A binder for this anti-sigma factor antagonist from Actinomadura faced a surface of mixed chemistry. The largely helical site displayed leucine, valine and isoleucine side chains among histidines, arginines and small polar groups. Covering the hydrocarbon can be favorable, but any polar group buried along with it needs a partner to replace the water it loses.

Target sequence: MSHRHLPGGVTVVSVAGEVDLRTADRLHAYLQQARRSPAEHLVLDLTDTPLLDSTGLQVLVNAHLYATAHGATIRVAALAPMVQRVFAITRLDAHIGVHPTVEDALLAALTGRRPGGGSDDGNGLGGNTAHGESA

Starting binder, a minibinder of 86 residues: HYLYEYLYKLYDFVKRYAKRVLKERKDADEEQRKFVENELEKAKKFLDEAAKTGSKKKIKKFKNILILVAFIIPDNPQELVKIILA

The structures and effects on binding described here are plausible estimates from a structure prediction model, and none was measured. The binder met the target mainly through its second and third helices, with help from its loops and fourth helix. Each step made one or more substitutions in the current lead, the best design up to that point, and was judged against it.

## Step 1: Positions 35, 72 and 81

Changing the binder's phenylalanine 35 to arginine, isoleucine 72 to valine and valine 81 to alanine had a strongly negative predicted effect. Phe35, in helix 2, had rested against target Ser54, Ile89 and Thr90, while Ile72 met Thr90 and Val81 met Leu65. The variant could not be placed reliably on the target. Putting a charge on a largely nonpolar patch may have been costly, but no substitution was tested alone.

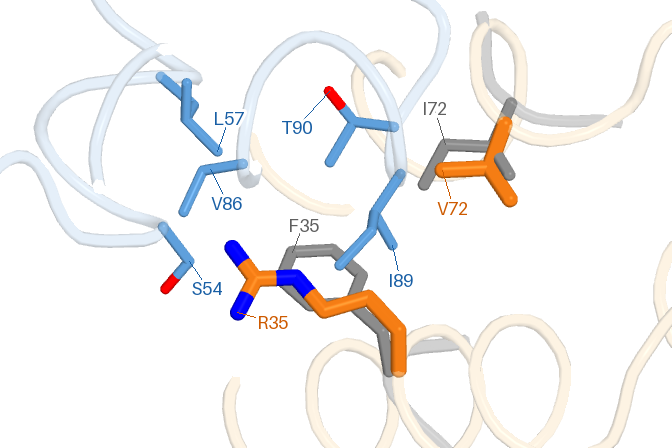
Phenylalanine 35 to arginine and isoleucine 72 to valine near target Ser54, Ile89 and Thr90, with old side chains gray, new ones orange and target residues blue. Here and below, any dashes link polar atoms that lie close in one sampled model; the text goes by what most predictions agree on, which may be fewer bonds.

## Step 2: Positions 61 and 72

Lysine 61 to arginine and isoleucine 72 to valine, both in helix 3, left predicted binding about the same and were not kept. Arg61 only grazed target Leu21. Val72 still lay against target Thr90, although the backbone hydrogen bond to Arg91 was gone. This suggested that valine alone did not explain step 1.

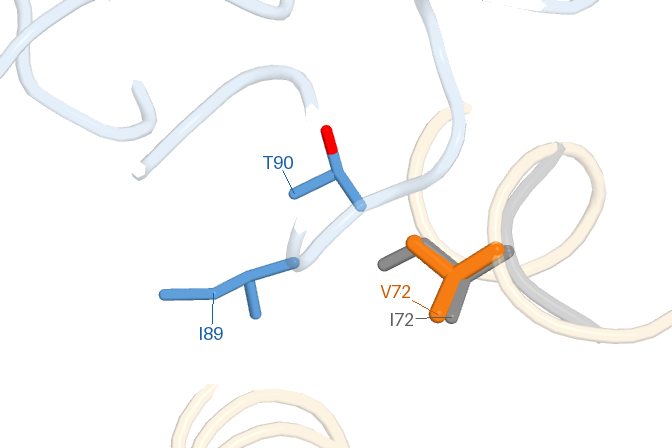
Isoleucine 72 to valine beside target Ile89 and Thr90.

## Step 3: Position 71

With phenylalanine 71 changed to leucine, the modelled interface deteriorated sharply. From helix 3, the ring had reached target Val61, His64, Leu65, Leu92 and His95. Leucine retained only Val61 and His95, adding a backbone hydrogen bond to the latter, and binder Asp75 lost its salt bridge to target Arg91. New contacts elsewhere did not compensate. Hydrophobicity alone was apparently insufficient where a broad, flat ring had spanned the patch.

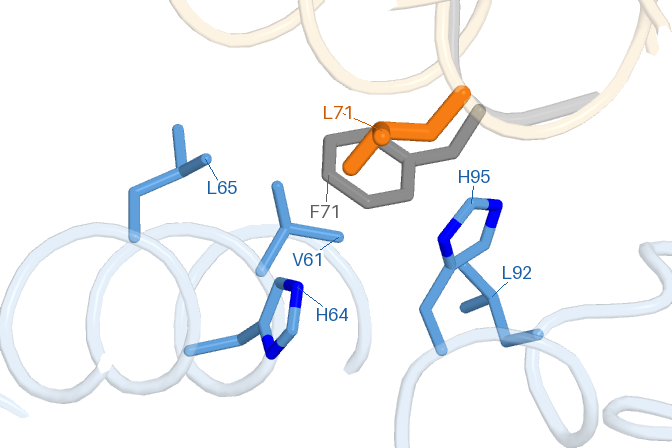
Phenylalanine 71 to leucine among target Val61, His64, Leu65, Leu92 and His95.

## Step 4: Position 77

Proline 77 to alanine weakened predicted binding. The proline ring, in helix 4, had leaned on target His95, whereas alanine made no lasting contact. The salt bridge from binder Asp75 to target Arg91 also disappeared. Because proline restricts the backbone, it may have both supplied a contact surface and steadied the preceding loop.

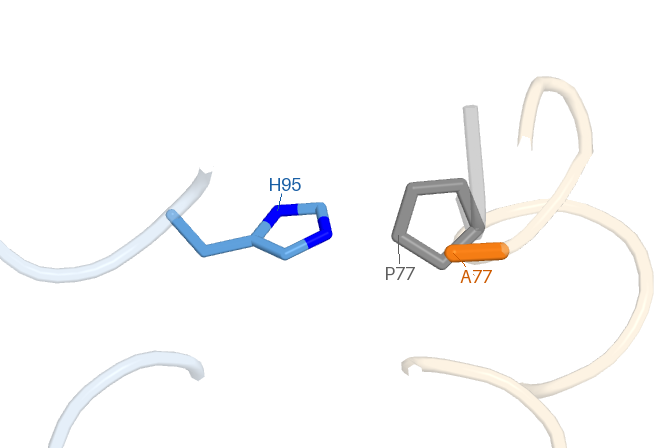
Proline 77 to alanine beside target His95.

## Step 5: Positions 42, 71 and 72

The predicted effect of lysine 42 to aspartate, phenylalanine 71 to valine and isoleucine 72 to tyrosine was severely negative. No dependable binding geometry emerged. Lys42, in helix 2, had merely brushed target Ser54, but the other two had formed much of the nonpolar contact. Shrinking one while enlarging its neighbor plausibly spoiled the fit, though the effects could not be separated.

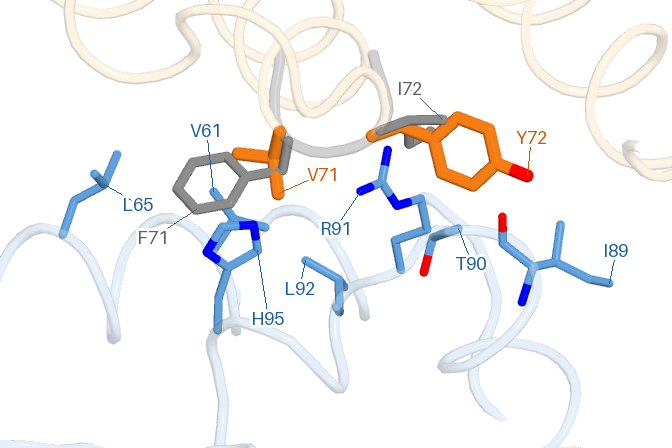
Phenylalanine 71 to valine and isoleucine 72 to tyrosine, with the variant laid onto the earlier pose near target Val61, Leu65, Thr90 and His95.

## Step 6: Position 31

Glutamate 31 to methionine made little difference to the modelled interface, and glutamate stayed. Methionine preserved this helix 2 position's contact with target Ile89 but could not form its salt bridge to Arg85. Binder Asp29 lost its own bridge to Arg85, and Phe35 its contact with Ile89. The charge pairs seemed dispensable, perhaps because exposed ions are already well solvated.

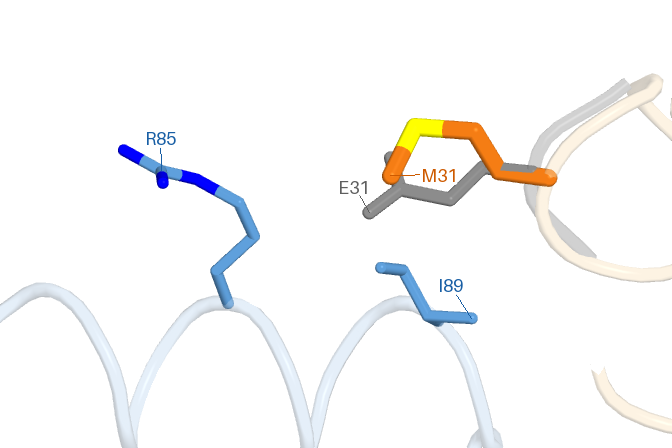
Glutamate 31 to methionine near target Arg85 and Ile89.

## Step 7: Position 6

Tyrosine 6 to arginine strengthened predicted binding, and the variant became the current lead. Neither side chain at this helix 1 position made steady contact with the target, so the contacts did not explain the gain.

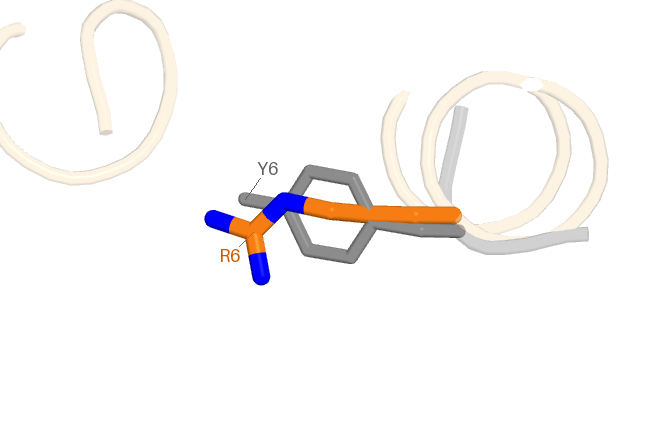
Tyrosine 6 to arginine, with no target residue close enough to be drawn.

## Step 8: Positions 25, 39 and 68

After arginine 25 was changed to lysine, glutamate 39 to aspartate and leucine 68 to glutamate, predicted binding was far weaker. The complex had no trustworthy arrangement. Binder Arg25 had adjoined target Arg91, Glu39 had hydrogen-bonded to Ser54, and Leu68, in helix 3, had covered Ser54, Leu57 and Gln58. Burying a carboxylate against Leu57 was a likely penalty, although shortening the side chain at 39 could also have mattered.

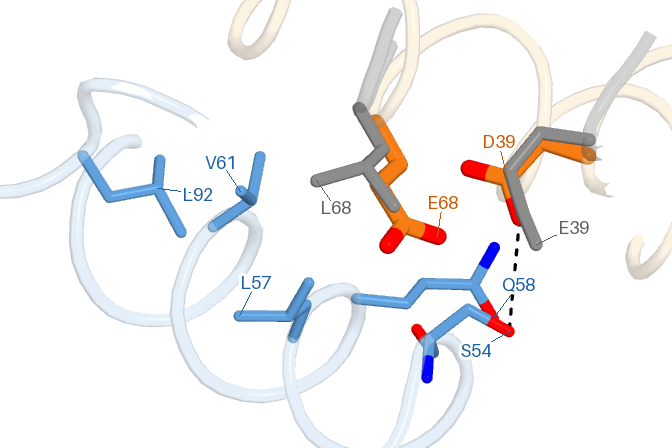
Leucine 68 to glutamate and glutamate 39 to aspartate near target Ser54, Leu57 and Gln58.

## Step 9: Position 77

The modelled interface deteriorated when proline 77 was changed to serine. Serine scarcely reached target His95, and target Arg91 lost both its backbone hydrogen bond with binder Ile72 and its salt bridge with Asp75. Like alanine, serine lacked the ring and its rigidity, a shared deficiency that could account for both results.

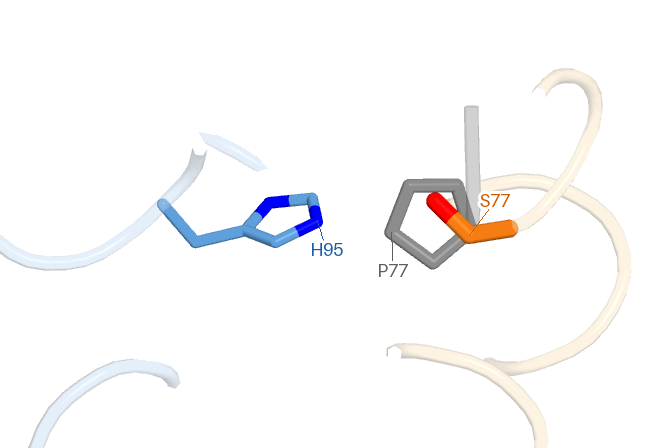
Proline 77 to serine beside target His95, with the old binder laid onto the new pose.

## Step 10: Positions 31, 39 and 71

Glutamate 31 to aspartate, glutamate 39 to leucine and phenylalanine 71 to tryptophan together had a large negative predicted effect. The binder's placement became uncertain. Leucine could not reproduce the hydrogen bond to target Ser54, aspartate had less reach toward Arg85, and tryptophan may have been too bulky for the patch around Val61. Any of these could have contributed.

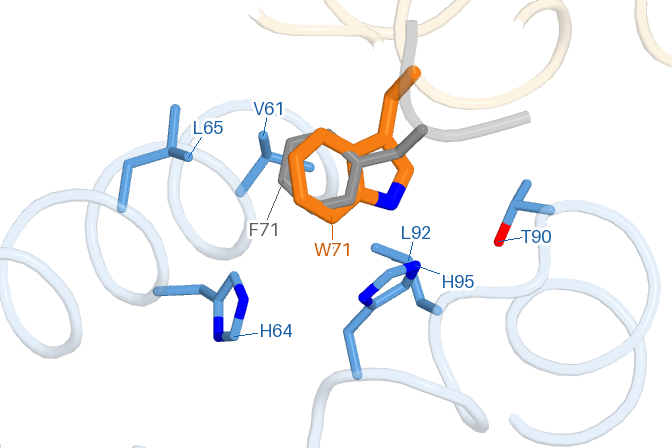
Phenylalanine 71 to tryptophan near target Val61, His64, Leu65, Leu92 and His95.

## Step 11: Positions 31, 39 and 71

Predicted binding fell steeply with glutamate 31 to tyrosine, glutamate 39 to arginine and phenylalanine 71 to tyrosine. Again no credible complex was obtained. The acidic partners of target Arg85 and Ser54 had been replaced, and the ring at 71 carried a hydroxyl that would need a partner if buried. The combination left open whether tyrosine alone would fit there.

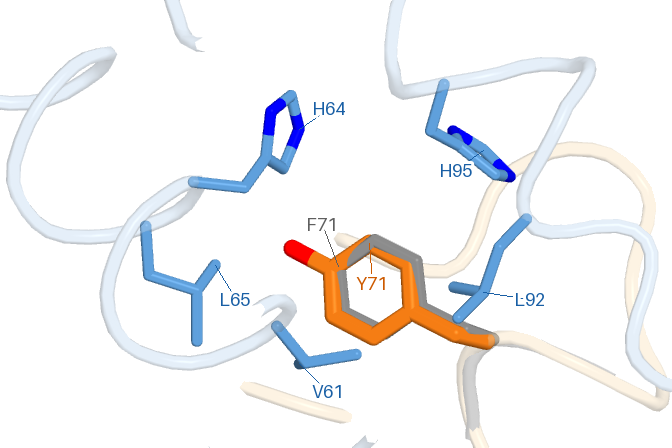
Phenylalanine 71 to tyrosine, with the variant laid onto the earlier pose near target Val61, His64, Leu65 and His95.

## Step 12: Position 67

Isoleucine 67 to leucine was essentially neutral in the predictions and was not adopted. Isoleucine, in helix 3, had skimmed target Val61, Asn62 and Leu65, while leucine settled against Leu65. This peripheral position apparently accepted either hydrophobic shape.

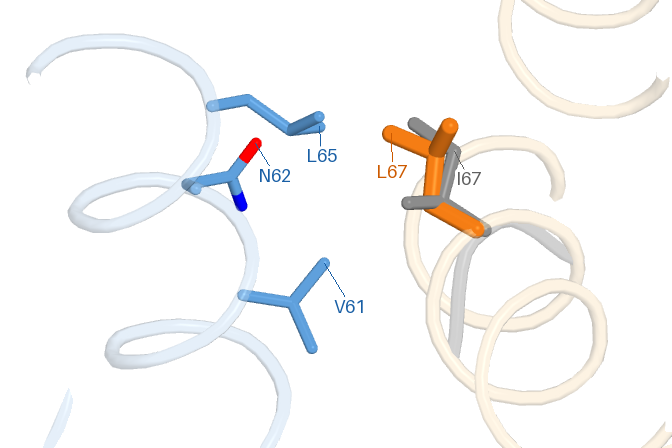
Isoleucine 67 to leucine near target Val61, Asn62 and Leu65.

## Step 13: Positions 25 and 72

Arginine 25 to aspartate, combined with isoleucine 72 to histidine, made the modelled interface much worse. The new contacts looked attractive: binder Asp25, in the first loop, replaced a like-charge encounter with a salt bridge to target Arg91, and His72 kept the Thr90 contact while hydrogen-bonding to the Ile89 backbone. However, binder Phe35 traded Ile89 for Leu57, Asn64 left Gln58, and Asp75 lost Arg91. The added polar bonds may have come at the expense of the surrounding fit.

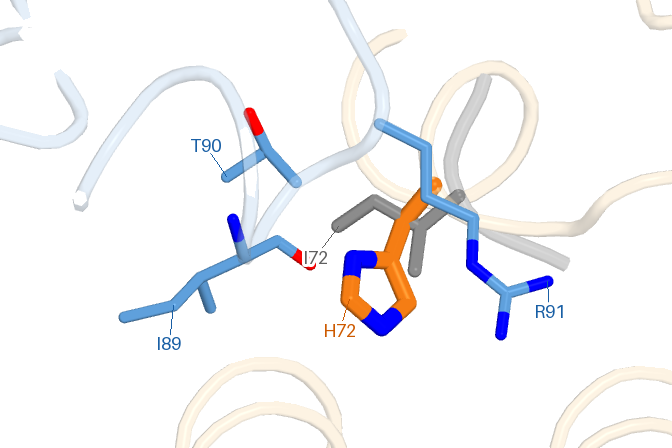
Isoleucine 72 to histidine near target Ile89, Thr90 and Arg91.

## Step 14: Positions 32 and 72

Glutamine 32 to methionine and isoleucine 72 to threonine had a positive predicted effect, and both entered the current lead. Gln32, in helix 2, had hydrogen-bonded to the backbone of target Ile89; methionine instead lay against Arg91, whose long side chain offers some hydrocarbon surface. Thr72, branched like isoleucine, stayed on Thr90.

The backbone hydrogen bond to Arg91 passed from binder residue 72 to Ile73, and Pro74 also met that arginine. Binder Arg25 no longer crowded its charge, while the Asp75 salt bridge was lost. This rearrangement may explain the gain, which could not be assigned to either substitution.

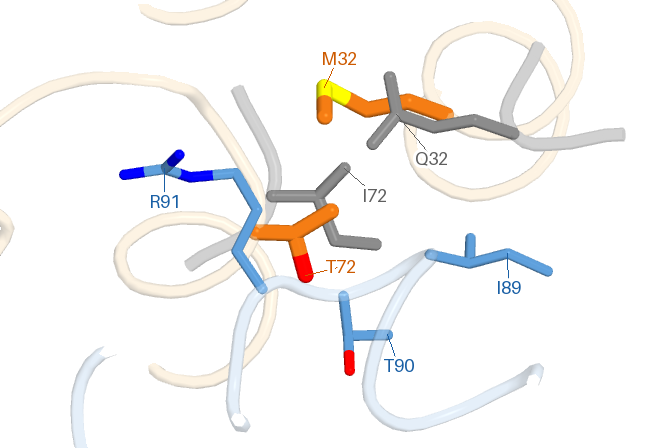
Isoleucine 72 to threonine and glutamine 32 to methionine near target Ile89, Thr90 and Arg91.

## Step 15: Positions 9, 72 and 74

With lysine 9 changed to glycine, threonine 72 to isoleucine and proline 74 to glutamate, the modelled interface improved, and this variant took over as the current lead. Position 9, in helix 1, stayed clear of the target, and the restored Ile72 kept the Thr90 contact. Loop residue 74 exchanged its contact with target Arg91 for a backbone hydrogen bond to His95.

The whole binder shifted. Its Phe71 gained a backbone hydrogen bond to His95 and Asp27 one to Arg91, while Ile73 lost its bond to Arg91, Phe71 left Leu92 and Leu68 left Ser54. Removing proline may have freed the loop to adopt this arrangement, but that substitution was not isolated.

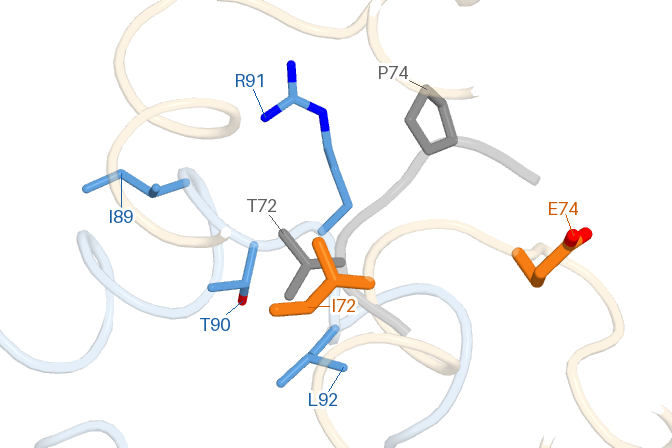
Threonine 72 to isoleucine and proline 74 to glutamate near target Thr90, Arg91 and Leu92.

## Step 16: Positions 42, 67 and 74

Lysine 42 to glutamine, isoleucine 67 to serine and glutamate 74 to arginine greatly weakened predicted binding. None of the new residues held a steady target contact. In the current lead, Lys42 had hydrogen-bonded to target Ser54, Ile67 had grazed the Leu65 patch, and Glu74 had bonded to His95. Binder Asn64 also lost its hydrogen bond to Asn62, and Phe71 its bond to His95. These scattered losses probably outweighed the gains, which included a salt bridge from binder Asp29 to Arg91.

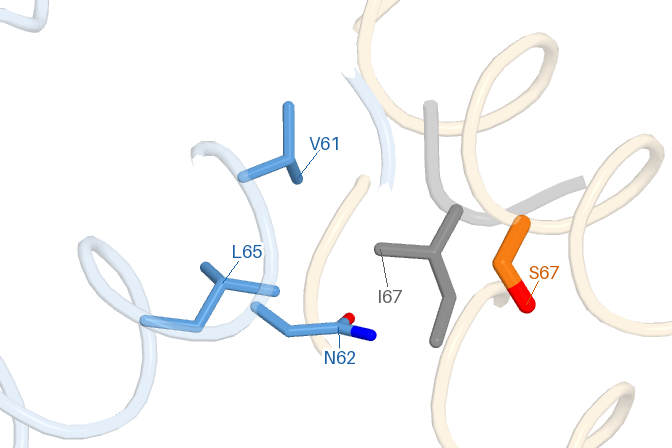
Isoleucine 67 to serine near target Val61, Asn62 and Leu65.

## Step 17: Positions 35, 71 and 74

A marked deterioration of the modelled interface followed phenylalanine 35 to methionine, phenylalanine 71 to glutamine and glutamate 74 to aspartate. Phe35 had covered target Ser54, Val86, Ile89 and Thr90, but methionine reached only Thr90. Gln71 met Val61 and hydrogen-bonded to His95, leaving His64 and Leu65 behind, and Asp74 hardly reached His95. Binder Asp27 and Met32 lost Arg91, and Glu31 lost Arg85, although the Asp75 salt bridge returned. Removing both rings was a plausible cause.

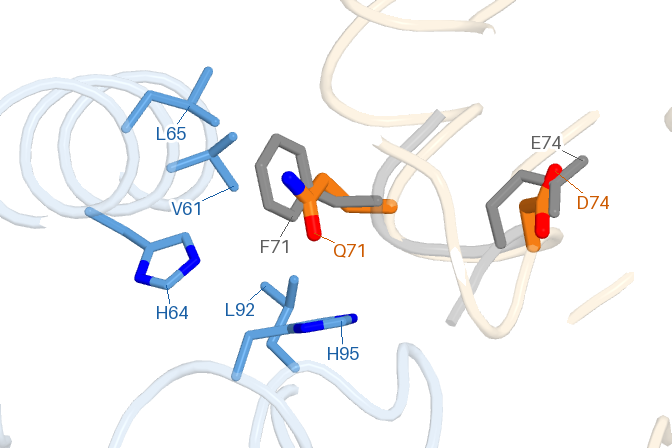
Phenylalanine 71 to glutamine and glutamate 74 to aspartate near target Val61, His64, Leu65 and His95.

## Step 18: Position 52

Lysine 52 to arginine left predicted binding practically unchanged, and lysine was retained. The substitution conserved the charge at a helix 2 position where neither residue engaged the target.

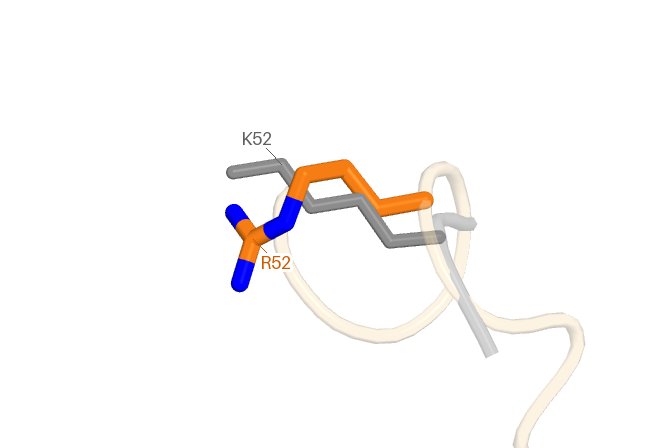
Lysine 52 to arginine, with no target residue near enough to be drawn.

## What this target wants from a binder

The best design was the one from step 15, with a confidently modelled interface and far stronger predicted binding than the start. It carried tyrosine 6 to arginine, lysine 9 to glycine, glutamine 32 to methionine and proline 74 to glutamate, with position 72 back at isoleucine.

Final sequence: HYLYERLYGLYDFVKRYAKRVLKERKDADEEMRKFVENELEKAKKFLDEAAKTGSKKKIKKFKNILILVAFIIEDNPQELVKIILA

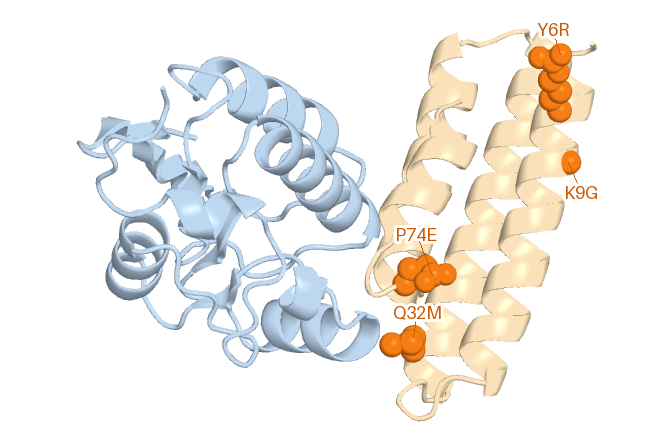
The final complex, with the target pale blue, the binder pale orange and side chains that differ from the start shown as orange spheres.

The predictions favored a nonpolar center built around binder Phe71, spread across target Val61, His64, Leu65 and His95, with Pro77 also resting on His95. Single substitutions supported both choices. Evidence was less direct for Phe35 over target Val86, Ile89 and Thr90, Leu68 against Leu57 and Leu92, and Val81 against Leu65, since these changed only in combinations. Position 72 appeared to suit a compact, branched side chain on Thr90, whether isoleucine, valine or threonine.

Around this center, the favored design placed binder Met32 and Asp27 against target Arg91, and formed hydrogen bonds from Glu39 and Lys42 to Ser54, from Asn64 to Asn62, and through backbone atoms from residues 71 and 74 to His95. Individual salt bridges were poor guides to the outcome.

The predictions argued against shrinking Phe71 or replacing Pro77 with a small, more flexible residue. More tentatively, they disfavored charges at 35 or 68, rings at 72, and new polar bonds gained by disturbing the nonpolar fit.